The surface covered by this nanobody lies on a bacterial BMC domain-containing protein, where a helical stretch bearing phenylalanines sits beside a strand of valines and polar residues that leads into a glycine-rich loop.

The target sequence is: MRNMAVGFVEAEGFTPIFDAVDAMVKATEVEVTKVVRLGGGIVAVAVRGDLATVEEAVDIGEETARAKSRSVRSIVFASPCDAVSALAADPQLVGN

The starting nanobody is: QLQLVETGGGLVKPGGSLRLSCVVSGFTSADGFMAWVRQAPGKELEWVSDIYTETGDPYYADSVKGRFTISTDNAKNTLYLQMSSLKPEDTAVYYCARFFVEGGKLYRYWGQGTQVTVSS

Modelled complex:
């Protein structure tokens, strides 16, 4: 199945994340699955696509978000099953 | 088609209050964010407050916390910003914004902005 990888970028503040998403979708063909608030001021975006594309997108998104936030984290899972297993074990997977 | 129309801006003295309204027309889902973002003369856009539409939880920038209140009236599809204890540094164009995901893409809609001027 194509588009199996999932990437997450999180930051304090919604503006860094929306700037990150803008940069990611302009530079890559990732699909944006959701933008959510995780708690407090932390906002996250989830993207999916093939692994190489998601890795590139997440790198771009993280770099863009760091221009406006000091608290930026990211993670890539090669498959949805890996992401589900990791989230079930620790809901705060993308930590500090 | 989603449209956002801000009202309530104007000239007010320091210490005064204003309530901004943003009427949202078109279909909106419960997913995503509504926000107030401002731009003072010669400055970058500044996030003021947002509300996560799924839960209704509001959040504020430190510069306005305790003075501004964001709220929604879902029956009227309206977002509010109640501003109190206004200061000259609150002078800006205030934009209402809606952000949501549909069909794998993030959509961003902006209103036209409403001018708030805090001056003696």
């Amino acid at each position: 199945m194509r588009n199996m990888a999932v990437g997450f970028v999180e930051a304090e503040g919604f503006t860094p994340i929306f700037d990150a998403v803008d940069a990611m979708v302009k530079a890559t063909e990732v699909e944006v699955t959701k933008v959510v608030r995780l708690g407090g001021g932390i906002v996250a975006v989830a993207v999916r696509g093939d692994l190489a594309t998601v890795e590139e997108a997440v790198d771009i998104g993280e770099e863009t978000a760091r221009a406006k936030s000091r608290s930026v984290r990211s993670i890539v899972f090669a498959s949805p099953c890996d992401a589900v297993s990791a989230l079930a074990a620790d809901p705060q997977l993308v930590g500090n | 088609q989603l449209q956002l129309v801000e009202t309530g801006g104007g000239l007010v003295k320091p210490g005064g209050s204003l309530r901004l309204s943003c009427v949202v027309s078109g279909f909106t889902s419960a997913d995503g964010f509504m926000a107030w973002v401002r731009q003072a003369p010669g400055k970058e856009l500044e996030w003021v407050s947002d509300i996560y539409t799924e839960t209704g939880d509001p959040y504020y920038a430190d510069s306005v916390k305790g003075r501004f209140t964001i709220s929604t009236d879902n029956a009227k599809n309206t977002l509010y910003l109640q501003m109190s204890s206004l200061k000259p540094e609150d002078t800006a164009v205030y934009y209402c914004a809606r952000f949501f995901v549909e069909g794998g893409k993030l959509y961003r809609y902006w209103g036209q902005g409403t001018q708030v001027t805090v001056s003696s």

All structures and binding effects here are computed predictions, not laboratory measurements. Residues are numbered sequentially along each chain rather than by an antibody scheme. Every mutation is in the nanobody, and each mutant is compared with the incumbent, the best design so far. The starting design cannot be placed reliably on the target, so its contacts are unknown.

The first mutant combines D50N in CDR2 with F99D in CDR3. Predicted affinity falls. Its placement is also uncertain, and the effect of removing one negative charge cannot be separated from that of swapping a ring for another such charge.

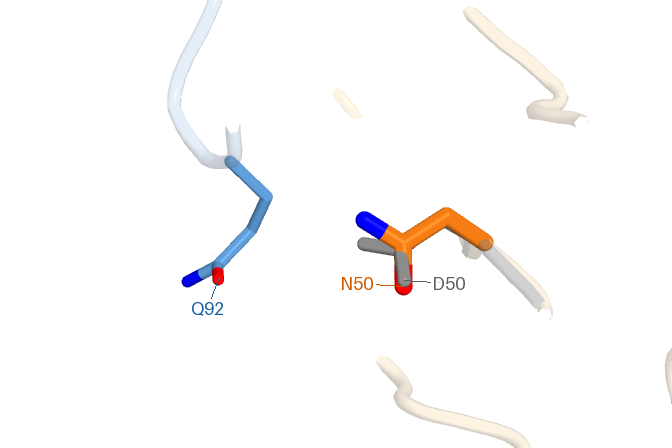
D50N near target Q92, with the old binder overlaid on the new pose, the old side chain gray, the new one orange and the target blue. Here and below, any dashes link polar atoms that lie close in one sampled model; a bond that most other predictions lack is treated as absent in the text.

F33E replaces an aromatic residue in CDR1 with an acid. The calculation disfavors it. No dependable contacts emerge, though a charge would be costly to bury if this position faces a nonpolar surface.

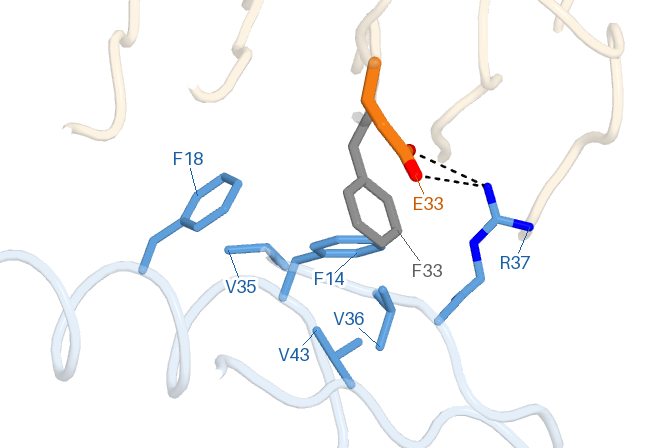
F33E with target F14, F18 and V35 to R37.

Y52E in CDR2 and F99L in CDR3 each remove an aromatic ring. Together they are predicted to diminish binding. Lost packing surface is a possible cause, but the complex is too uncertain to confirm it.

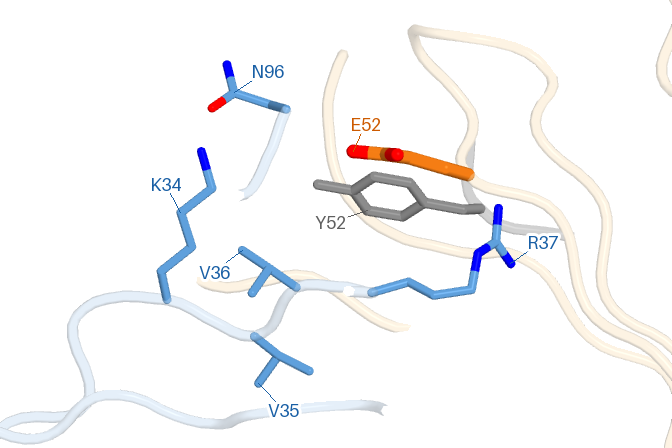
Y52E beside target K34 to R37.

D50W puts a bulky indole in place of the CDR2 aspartate. This mutant scores below the incumbent, without a trustworthy pose. Like D50N it removes a carboxylate, which suggests that the charge may be useful.

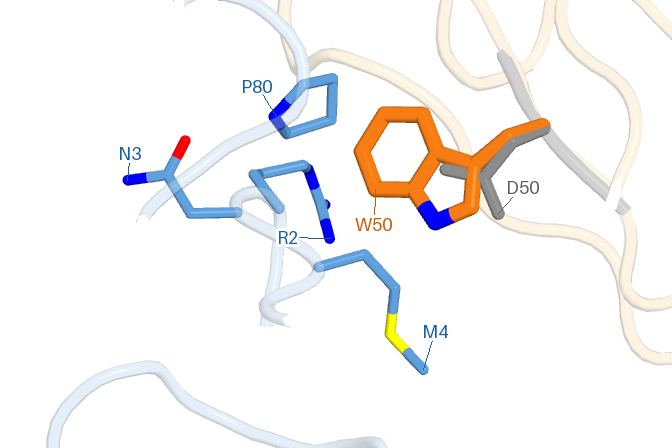
D50W near target R2, N3, M4 and P80, with the old binder overlaid.

Further along CDR2, Y59E exchanges tyrosine for glutamate. Predicted binding is reduced. With the placement unresolved, either the missing ring or the added charge could be responsible.

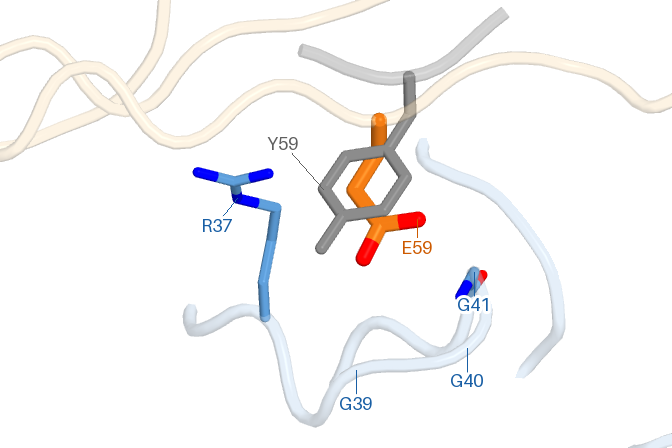
Y59E with target R37 and G39 to G41.

F99L now appears alone, keeping this CDR3 position hydrophobic. It is disfavored by the calculation, so it carries a cost even without Y52E. The pose remains uncertain, but leucine may lack the broad face that phenylalanine offers.

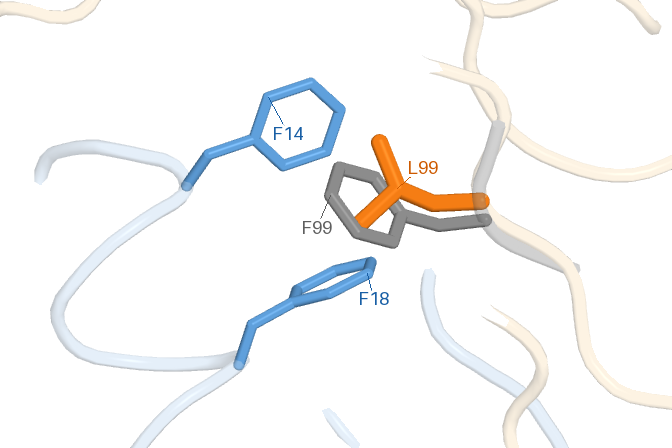
F99L beside target F14 and F18.

R108S shortens a positively charged CDR3 residue to a small, neutral one. Predicted affinity drops. There are no reliable contacts to consult, although losing reach and charge is a plausible cause.

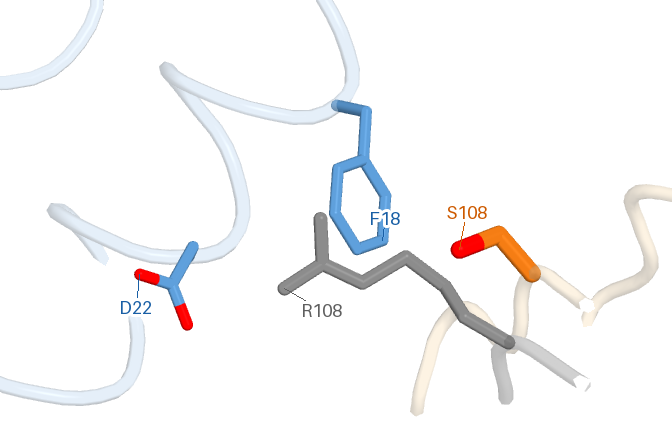
R108S with target F18 and D22.

Y59I gives the CDR2 tyrosine's position a branched hydrocarbon. It scores below the starting design and yields no clear binding mode. Since charged and nonpolar replacements both fare worse, the ring itself may matter.

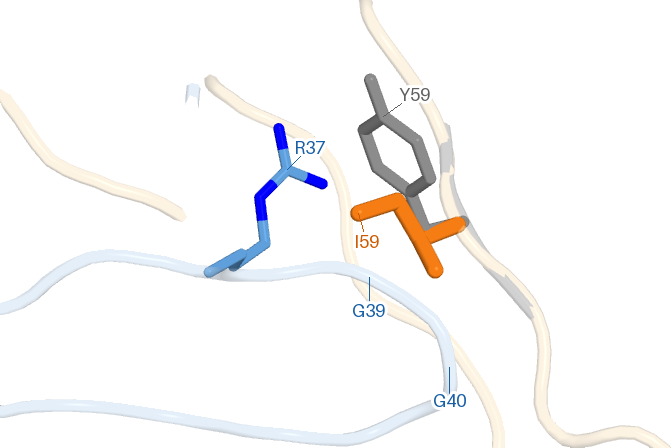
Y59I near target R37, G39 and G40, with the old binder overlaid.

D31N removes a negative charge from CDR1, while T53D adds one to CDR2. The pair is predicted to boost binding, and this mutant becomes the incumbent. The nanobody now has a credible pose, in which its N31 hydrogen-bonds to target K34 and the backbone of target T33, while its D53 makes no lasting target contact. These bonds may help, but neither mutation is tested alone, so the credit stays with the pair.

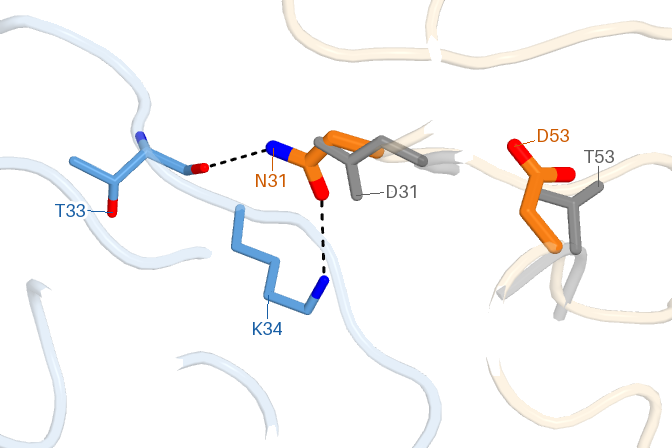
D31N and T53D with target T33 and K34, with the old binder overlaid.

On this background, R108K alters an arginine that rests against target F18 and forms a salt bridge with target D22. Predicted binding is reduced. Lysine keeps both interactions, but elsewhere nanobody Y52 loses a hydrogen bond to the backbone of target R37, and nanobody L106 loses contact with target V35. The shorter side chain may shift how the nanobody sits.

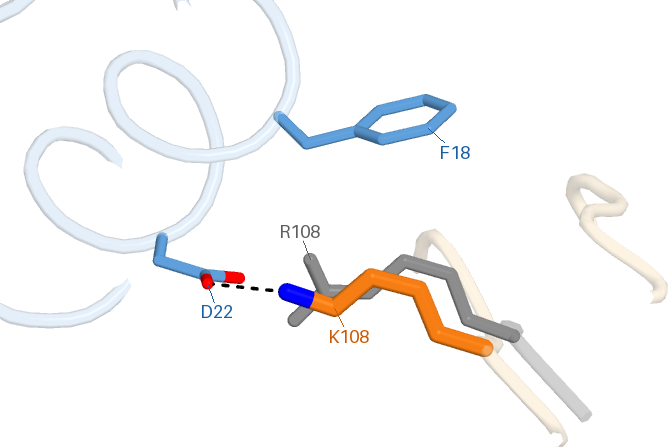
R108K beside target F18 and D22.

P58E changes a CDR2 proline with no persistent target contact, and L106N changes a CDR3 leucine nestled against target F18, V21 and V35. Predicted affinity falls sharply, and the pose is no longer reliable. A polar amide probably suits that hydrophobic patch poorly, though removing the proline could also disturb CDR2.

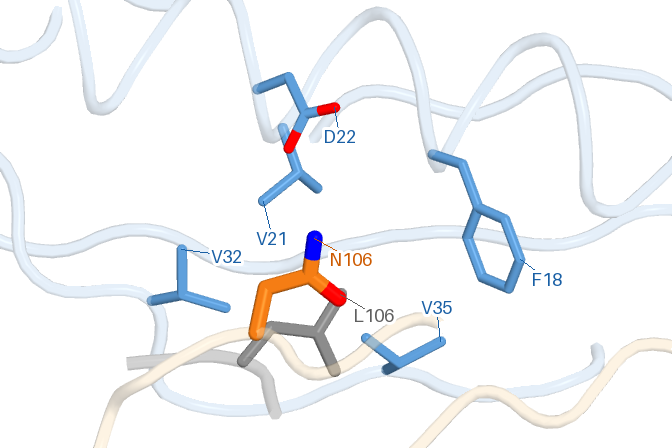
L106N among target F18, V21, D22, V32 and V35.

P58W replaces the same proline, together with G104K at a CDR3 glycine whose backbone hydrogen-bonds to that of target V32. The mutant scores far below the incumbent and cannot be placed with confidence. Glycine may permit a close approach or turn that lysine hinders. However, both mutants lacking P58 fare badly, so the proline remains an alternative explanation.

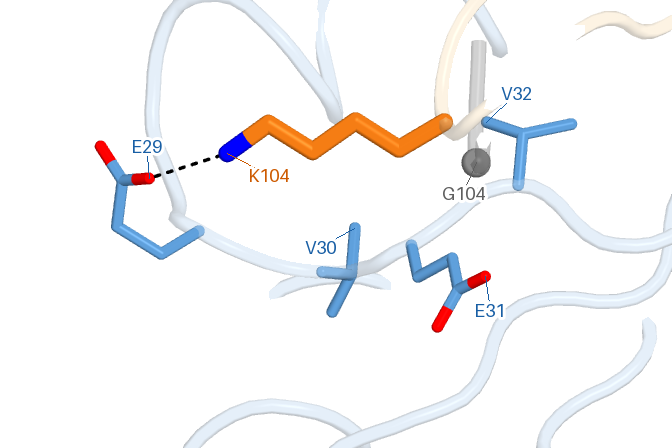
G104K alongside target E29 to V32.

F33L substitutes leucine for the CDR1 ring that touches target F14. The calculation strongly disfavors it. The placement becomes uncertain, perhaps because a smaller, nonaromatic side chain leaves this part of the interface underfilled.

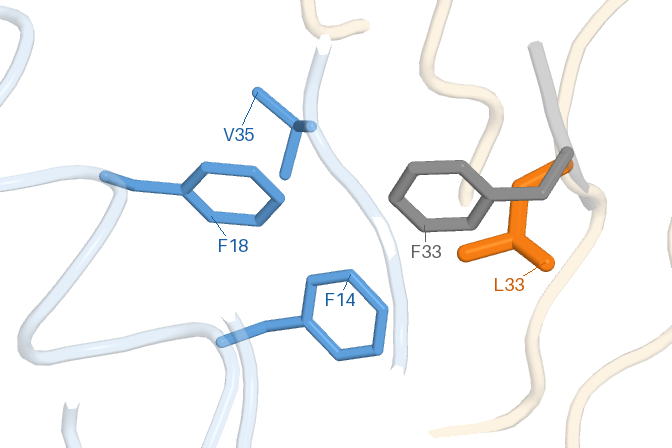
F33L with target F14, F18 and V35.

F33W substitutes tryptophan for that same ring against target F14. Predicted affinity rises substantially, and the mutation joins D31N and T53D in a new incumbent. The indole keeps the F14 contact and also reaches target V35 and V36. Nanobody N31 loses its hydrogen bond to the backbone of target T33, and nanobody Y52 loses those to the backbone of target V35 and R37. Packing that spans helix and strand apparently outweighs these losses, consistent with the poorer results for leucine and glutamate.

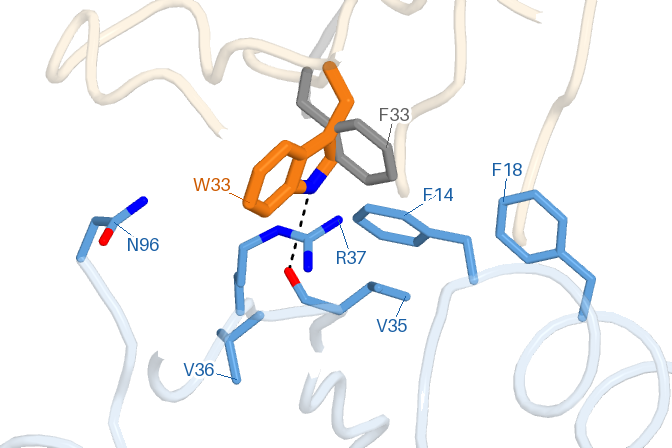
F33W with target F14, F18 and V35 to R37.

Y59F removes the hydroxyl from a tyrosine lying against target R37, G40 and G41. Predicted binding is essentially unchanged, so the incumbent keeps its tyrosine. Phenylalanine still meets target R37 and G41. Taken with Y59E and Y59I, this suggests that the ring contributes more than the hydroxyl.

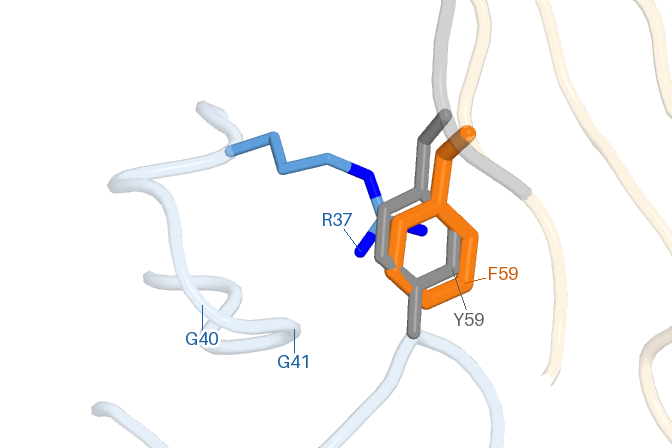
Y59F beside target R37, G40 and G41.

R108Y places an aromatic residue where arginine engages target F18 and D22. It is predicted to diminish binding greatly. Tyrosine only grazes D22, giving up both the salt bridge and the packing against F18. The serine, lysine and tyrosine results together imply that arginine's charge and shape both count.

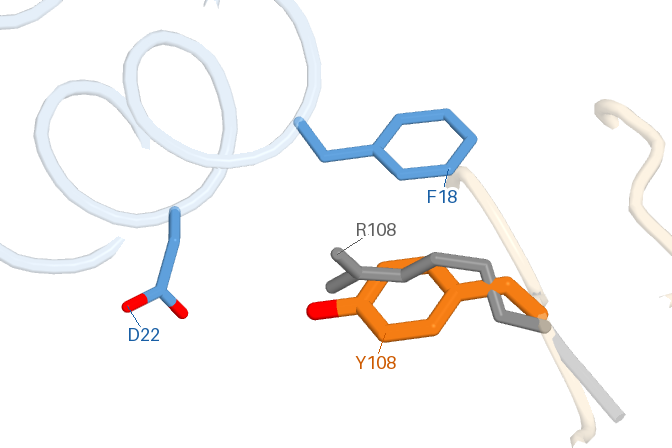
R108Y with target F18 and D22.

V101I slightly enlarges a CDR3 valine that sits against target V32, T33 and K34. The mutant scores about level with the incumbent and is not carried forward. Isoleucine touches the same residues. Elsewhere, nanobody W33 trades target V36 for F18, nanobody W47 and Y52 gain hydrogen bonds to target T15 and the V35 backbone respectively, and nanobody Y59 loses target G41. These shifts may roughly cancel.

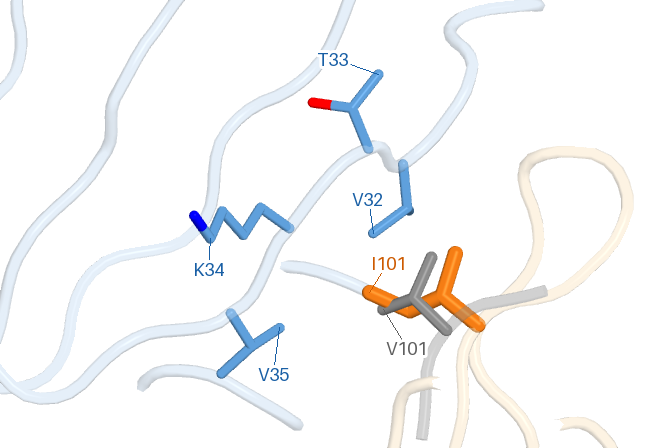
V101I along target V32 to V35.

The best design overall carries D31N, F33W and T53D. Its predicted binding is much improved over the start, and its interface is modelled with moderate confidence.

Its sequence is: QLQLVETGGGLVKPGGSLRLSCVVSGFTSANGWMAWVRQAPGKELEWVSDIYDETGDPYYADSVKGRFTISTDNAKNTLYLQMSSLKPEDTAVYYCARFFVEGGKLYRYWGQGTQVTVSS

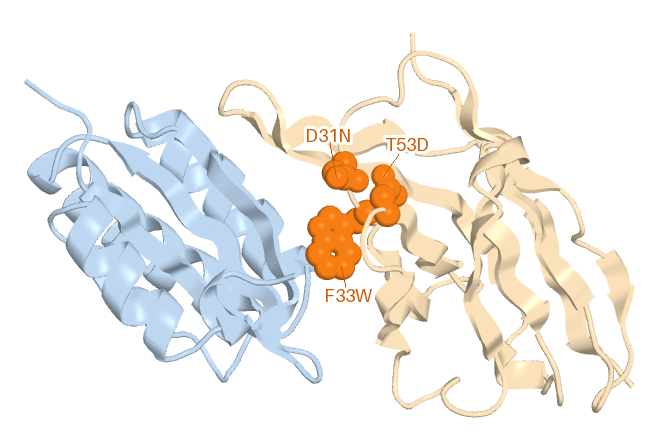
The final complex, with the target pale blue, the nanobody pale orange and the side chains from D31N, F33W and T53D as orange spheres.

Against this target, the predictions favor a binder that covers the helical F14 and F18 with large hydrophobic side chains. Tryptophan is the best residue tried at nanobody position 33, where it links target F14 to the strand valines. Framework W47 and CDR3 F99 of the nanobody touch both phenylalanines, and its L106 covers target F18 and V21.

Around that core, the favored design pairs nanobody R108 with target D22 and nanobody D50 with target R37 in salt bridges. Its position 59 prefers an aromatic ring, either tyrosine or phenylalanine, and position 101 accepts valine or isoleucine against the strand. Nanobody G104 supplies a backbone hydrogen bond, while N31 and D53 are supported only as a pair.

The calculations argue against aliphatic or acidic replacements for the rings at binder positions 33 and 59, leucine at 99, tryptophan at 50, and even the conservative lysine at 108. Mutations at binder Y52, P58, G104 and L106 are disfavored in the combinations tried, so those residues are best retained until each is examined alone.